Client: My target is an ACP-like domain-containing protein from Pseudomonadota: MKALKTLAPALVLGMALTGVAHAETMDARQADATTTKVRQTAYQCSIGGKVKVTYGLNKQNLPTYAKAHLGGKTRFLPINLAHSDIAGTSFGDENSWNIDTSALTLNNYHKADLMVQDPDSVIAYKNCRVIGTKKIKG

My starting nanobody, numbered sequentially, is: QVQLVESGGGLVRPGGSLRLSCAASGSISSFFYMGWYRQAPGKQRELVARILRNGFISYADSVKGRFTISRDNAKNAVYLQMNSLKPEDTAVYYCNADLSMSSDDEYWGQGTQVTVSS

Predicted structure:
């Protein structure tokens, strides 16, 4: 006998359900746990002055997080995978501090460009020159 | 020199919509960011929305959920879809662009008036 499976073509809108744009950044524990190399770059910026950024990188030499002292506190900003590609790397999201760099790798962290936006999207650091680097781990 | 050419401003009733456009003229390959600022009478110019080359988008809190910035990379152009307009959105809207993360070369359009009024 013919089964049935009467298809209700009631395609449930599985995709529309997610609306979870909130998952743009890597989970912070995952970002920390997958990091095998840590590098720090010191910058002098025409907007904002001096800032140091600590980059985490995984065993494929790709970034996992950026960490910096911003607005009176140390901020740990996981990579924003939705907005990181060949055009540039982004850490954090629009509801927190956001750090943008050139497309960051282990091979270029020492010369990466930098812009930082605060939680109100005011540009806090921009037009930055590297003034020092430090290998922390790995 | 880069010129920014704005269009789409006008008069609209509360709850209405407008779409602003801004295209760069001249021969540039890309911008680090483009965006929109606005200035109401007696107020400082404020950020409305910014889109970076890598696609990261920022909005002022007052427009989140109502305004949408988008871009056409081939034309170096951005758009601002403005929905659910309120009288408080009345301002001159300026297109803004910056060519490089590592420079201070900002460019501004002439501005287009948006008026939200009964």
């Amino acid at each position: 006998m013919k089964a049935l499976k009467t298809l209700a073509p009631a395609l449930v809108l599985g995709m529309a359900l997610t609306g979870v744009a909130h998952a743009e950044t890597m989970d912070a524990r995952q970002a920390d746990a997958t990091t095998t190399k840590v590098r720090q770059t010191a910058y002098q910026c025409s907007i904002g002055g001096k800032v140091k950024v600590t980059y985490g990188l995984n065993k494929q030499n790709l970034p996992t997080y950026a960490k910096a002292h911003l607005g009176g506190k140390t901020r740990f900003l996981p990579i924003n995978l939705a907005h990181s590609d060949i055009a540039g790397t982004s850490f954090g999201d629009e509801n927190s501090w956001n750090i943008d760099t050139s497309a960051l790798t282990l091979n270029n962290y020492h010369k990466a460009d930098l812009m930082v936006q605060d939680p109100d999207s005011v540009i806090a650091y921009k037009n930055c020159r590297v003034i020092g680097t430090k290998k922390i781990k790995g | 020199q880069v010129q920014l050419v704005e269009s789409g401003g006008g008069l609209v009733r509360p709850g209405g919509s407008l779409r602003l456009s801004c295209a760069a003229s001249g021969s540039i390959s890309s911008f680090f960011y483009m965006g929109w600022y606005r200035q109401a009478p007696g107020k400082q110019r404020e950020l409305v929305a910014r889109i970076l080359r890598n696609g990261f988008i920022s909005y002022a809190d007052s427009v989140k959920g109502r305004f949408t910035i988008s871009r056409d990379n081939a034309k170096n152009a951005v758009y601002l879809q403005m929905n659910s307009l309120k009288p408080e959105d009345t301002a001159v809207y300026y297109c803004n662009a910056d060519l490089s993360m590592s420079s201070d070369d900002e460019y501004w359009g002439q501005g287009t008036q948006v008026t939200v009024s009964s």

How does it sit?

Consultant: CDR2 lies across the target's H83, D100 and Q117, CDR1 covers its M115, and CDR3 runs alongside its K126 and N127. All structures and binding effects here are computed and would need confirming by experiment.

Client: What does R50M in CDR2 do as a first step?

Consultant: It is predicted to destabilize the complex greatly. Arginine hydrogen-bonds to target Q117 and the S121 backbone and rests against I123. Methionine cannot donate those bonds, and the variant has no reliable pose.

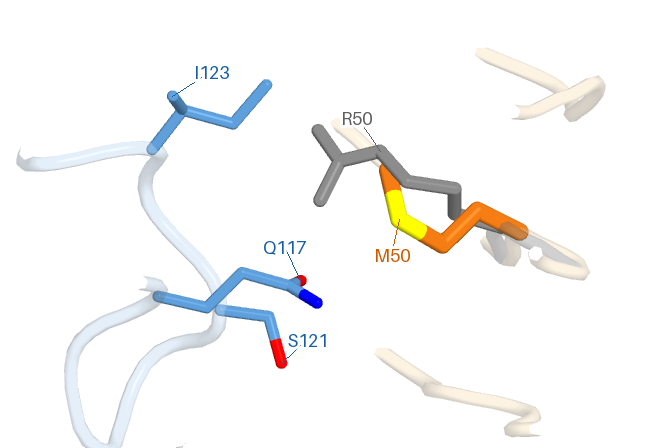
R50M, overlaid on the earlier pose, with the old side chain gray, the new one orange, and target Q117, S121 and I123 blue. The close-ups each come from a single predicted structure, whose polar contacts are dashed; the description keeps to bonds found in a majority of the models.

Client: And G55L, in the same loop?

Consultant: That comes out far behind in the prediction. Glycine's backbone hydrogen bond to target H83 disappears, and leucine only grazes that residue. Framework K64 also loses its salt bridge to target E94.

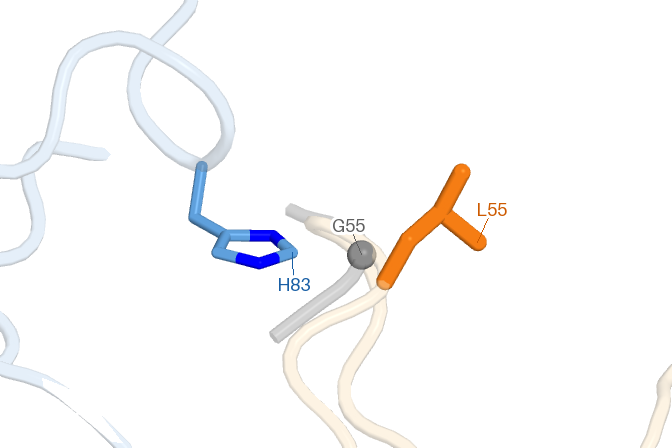
G55L with target H83.

Client: What about Y33I in CDR1?

Consultant: This mutation is predicted to stabilize the complex and joins the parent sequence. Tyrosine touches target M115 and I123, isoleucine only M115, but the binder's M101 now reaches M115 too. The smaller side chain may let them pack better around it.

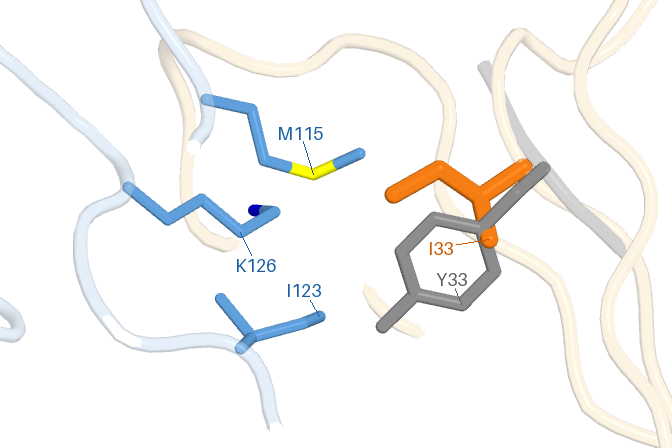
Y33I with target M115, I123 and K126.

Client: Suppose R53S in CDR2 is paired with S100D in CDR3?

Consultant: The pair falls far behind in the prediction. Position 53 only brushes target A87 either way, while position 100 loses its backbone hydrogen bond to target K126. That loss may matter, but neither mutation is tested alone.

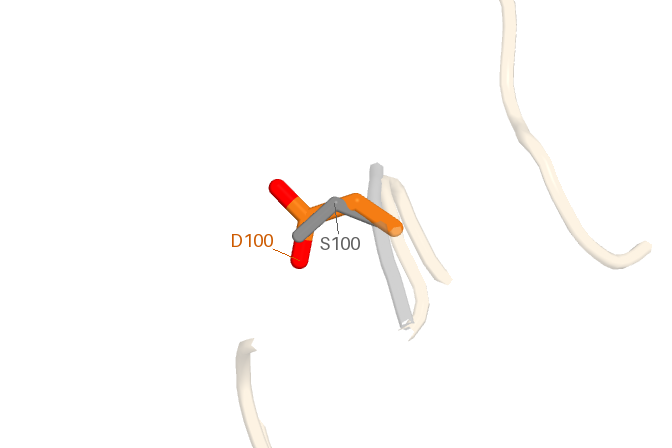
S100D, with no target residue near enough to draw.

Client: How does F56L in CDR2 fare?

Consultant: It is predicted to destabilize the complex. Phenylalanine spans target H83, D93, E94 and N98, whereas leucine reaches only H83 and N98. Nearby G55 and S58 lose hydrogen bonds to the target, suggesting that the broad ring helps seat the loop.

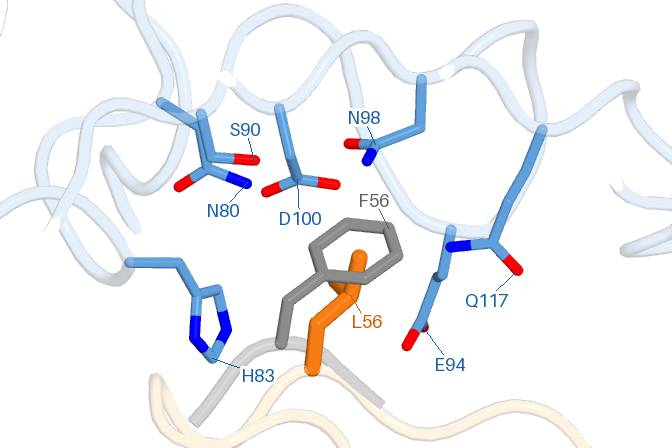
F56L with target residues including H83, E94 and N98.

Client: And M101Y in CDR3?

Consultant: Tyrosine comes out behind in the prediction. It keeps most of methionine's packing on target D100, D113, L114 and M115 and adds a hydrogen bond to D100. However, the pose shifts and the binder's R50 lets go of target Q117. Flexible methionine probably fits more easily.

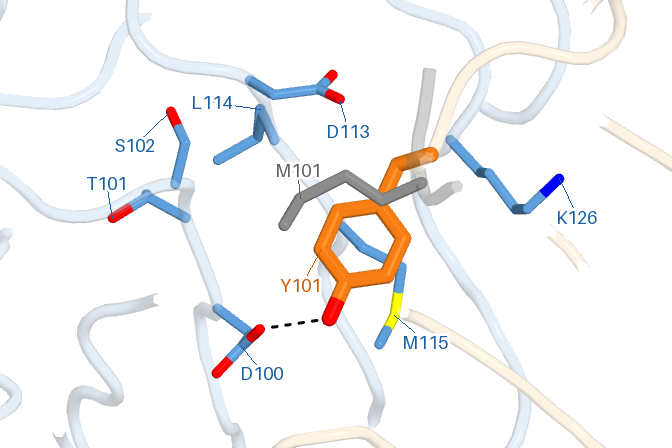
M101Y with target residues including D100, D113 and M115.

Client: What happens with F32P in CDR1?

Consultant: It is predicted to destabilize the complex sharply. Proline packs against target M115, which phenylalanine only skims here, but the binder's R50 loses its hold on target Q117, S121 and I123. Proline's constrained backbone may disturb the neighboring loops.

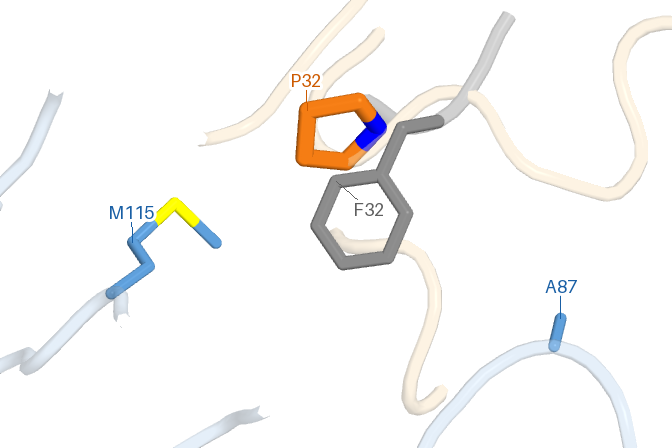
F32P with target A87 and M115.

Client: What about I33D in CDR1 with M101W in CDR3?

Consultant: Together they land far behind in the prediction. Aspartate gives up isoleucine's contact with target M115. Tryptophan touches more of the target than methionine, but the pose moves and the binder's R50 loses target Q117 and I123. Either charge or bulk could be responsible.

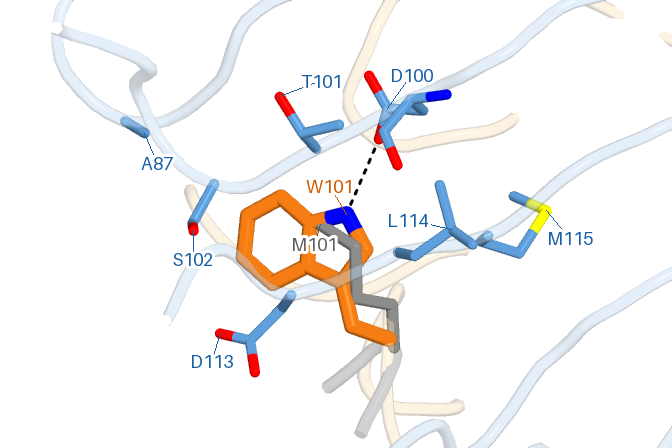
M101W with target residues including D100, D113 and M115.

Client: And S58G in CDR2 with S102V in CDR3?

Consultant: This step is predicted to destabilize the complex severely. In the parent sequence, S58 hydrogen-bonds to target Q117 and S102 lies against target D113. Both hydroxyls go, and no dependable pose remains to show which matters more.

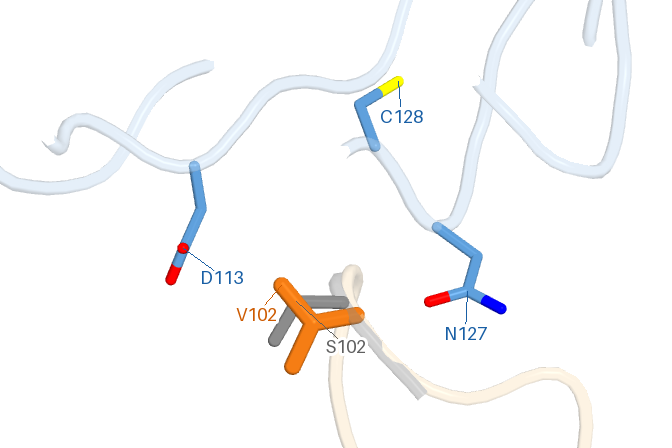
S102V with target D113, N127 and C128.

Client: How about Y59R in CDR2 with D104S in CDR3?

Consultant: They come out far ahead in the prediction, and both enter the parent sequence. Tyrosine offers target E94 a backbone hydrogen bond, whereas arginine forms a salt bridge, and framework K64 gains a hydrogen bond to target N95. Serine gives up aspartate's bond to target N127. Positive charge plausibly suits this acidic loop, though the two effects cannot be separated.

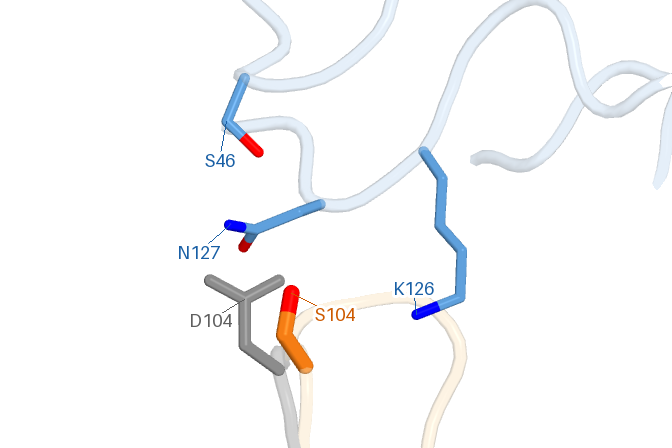
D104S with target S46, K126 and N127.

Client: What does N54G do in CDR2?

Consultant: Glycine comes out behind in the prediction. Asparagine hydrogen-bonds to target S90 and the backbones of H83 and G88, and packs against A87. Glycine hardly reaches H83, so the missing polar network is the likely cause.

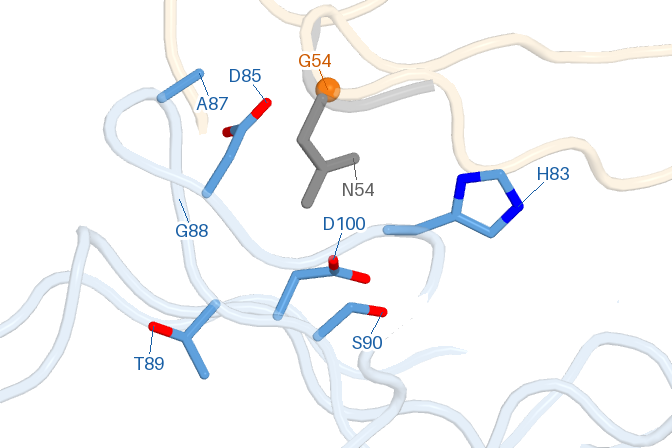
N54G with target residues including H83, G88 and S90.

Client: And F32V in CDR1?

Consultant: Valine is predicted to stabilize the complex, and the parent sequence takes it on. It loses phenylalanine's contact with target M115 and makes no lasting replacement. The benefit may be indirect: the binder's M101 regains target D100 and its S102 hydrogen-bonds to target D113, although K64 loses its salt bridge to target E94.

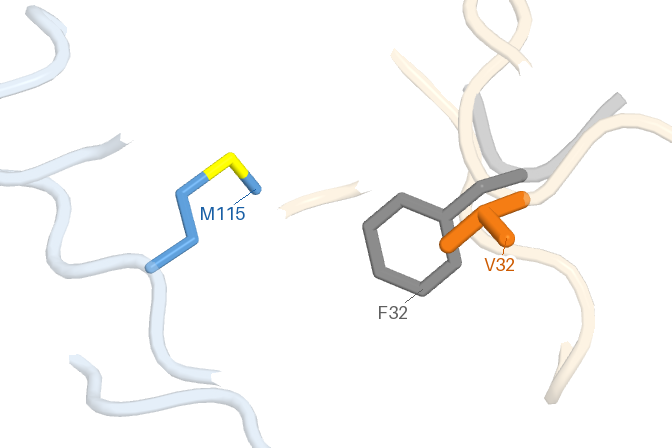
F32V with target M115.

Client: What if N54G in CDR2 comes with M101F in CDR3?

Consultant: The combination is far behind in the prediction. Glycine again removes the hydrogen bonds to target H83, G88 and S90. Phenylalanine keeps methionine's contacts, but the binder's S100 loses its bond to target K126. N54G alone already trails, and the ring's share is uncertain.

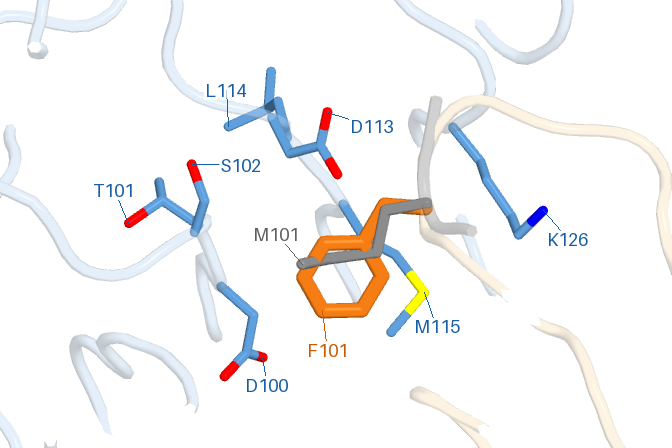
M101F with target residues including D100, M115 and K126.

Client: And I33F in CDR1 with S103N in CDR3?

Consultant: They are predicted to destabilize the complex markedly. Phenylalanine adds target I123 to the M115 contact, and position 103 gains a backbone hydrogen bond to target K126, yet the binder's R50 loses target Q117. A ring at 33 may crowd it, but this step cannot isolate that.

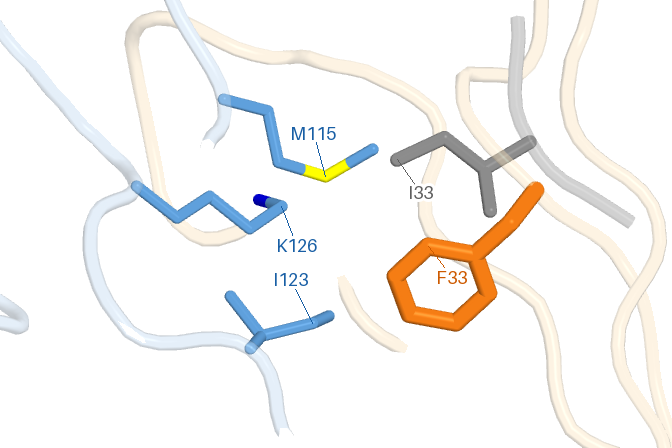
I33F with target M115, I123 and K126.

Client: What about R50I in CDR2?

Consultant: The prediction puts it far behind. Isoleucine touches target M115 but abandons arginine's contacts with Q117, S121 and I123. As with methionine, a hydrophobic side chain apparently cannot replace those hydrogen bonds.

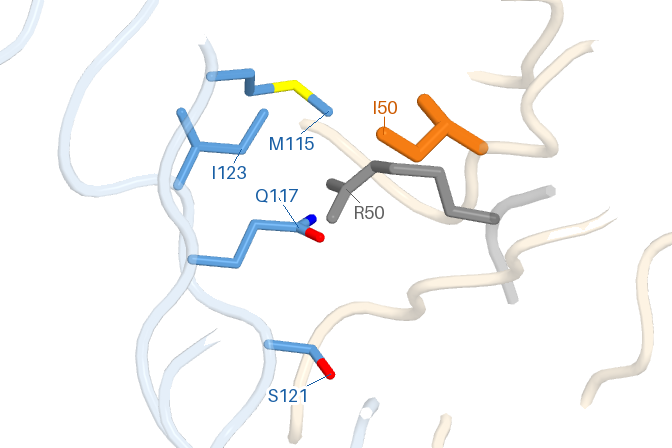
R50I with target M115, Q117, S121 and I123.

Client: And G55E in CDR2?

Consultant: It comes out about level in the prediction, so the parent sequence keeps glycine. Glutamate preserves the backbone hydrogen bond to target H83. Leucine loses it, suggesting that the bond matters more than having glycine here.

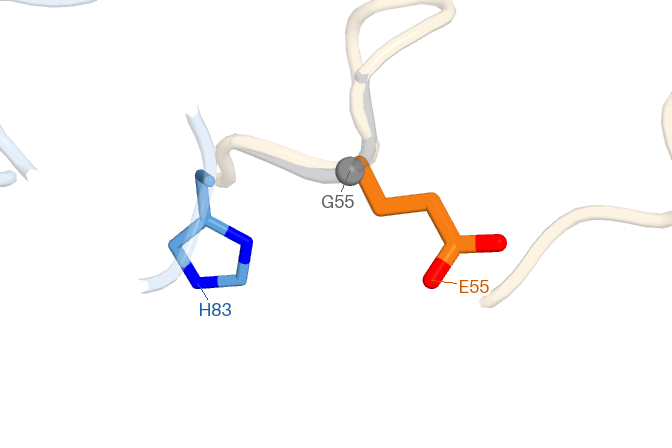
G55E with target H83.

Client: Which design is best overall?

Consultant: The one carrying F32V, Y33I, Y59R and D104S, which is far ahead of the start in the prediction and has a confidently modelled interface: QVQLVESGGGLVRPGGSLRLSCAASGSISSFVIMGWYRQAPGKQRELVARILRNGFISRADSVKGRFTISRDNAKNAVYLQMNSLKPEDTAVYYCNADLSMSSSDEYWGQGTQVTVSS

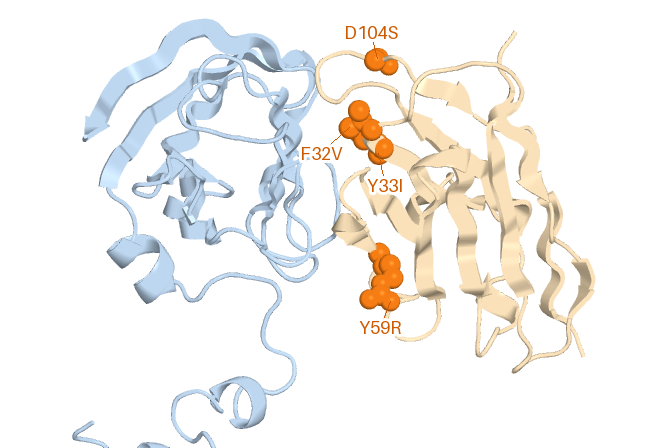
The final complex, with the target pale blue, the binder pale orange and the mutated side chains as orange spheres.

Client: What does this target want from a binder?

Consultant: The predictions favor a polar CDR2 anchor: R50 bonding to target Q117 and S121, N54 to target H83, G88 and S90, and the backbone at 55 to target H83. Beside these, they favor a broad ring at 56 and, from paired mutations only, arginine at 59 facing target E94 and serine at 58, 100, 102 and 104.

Around target M115, they prefer modest aliphatic side chains at 32 and 33 and flexible methionine at 101. They disfavor hydrophobic replacements at 50, leucine at 55, glycine at 54, proline at 32 and rings at 101. Extra contacts tend not to pay when R50 loses its hold on the target.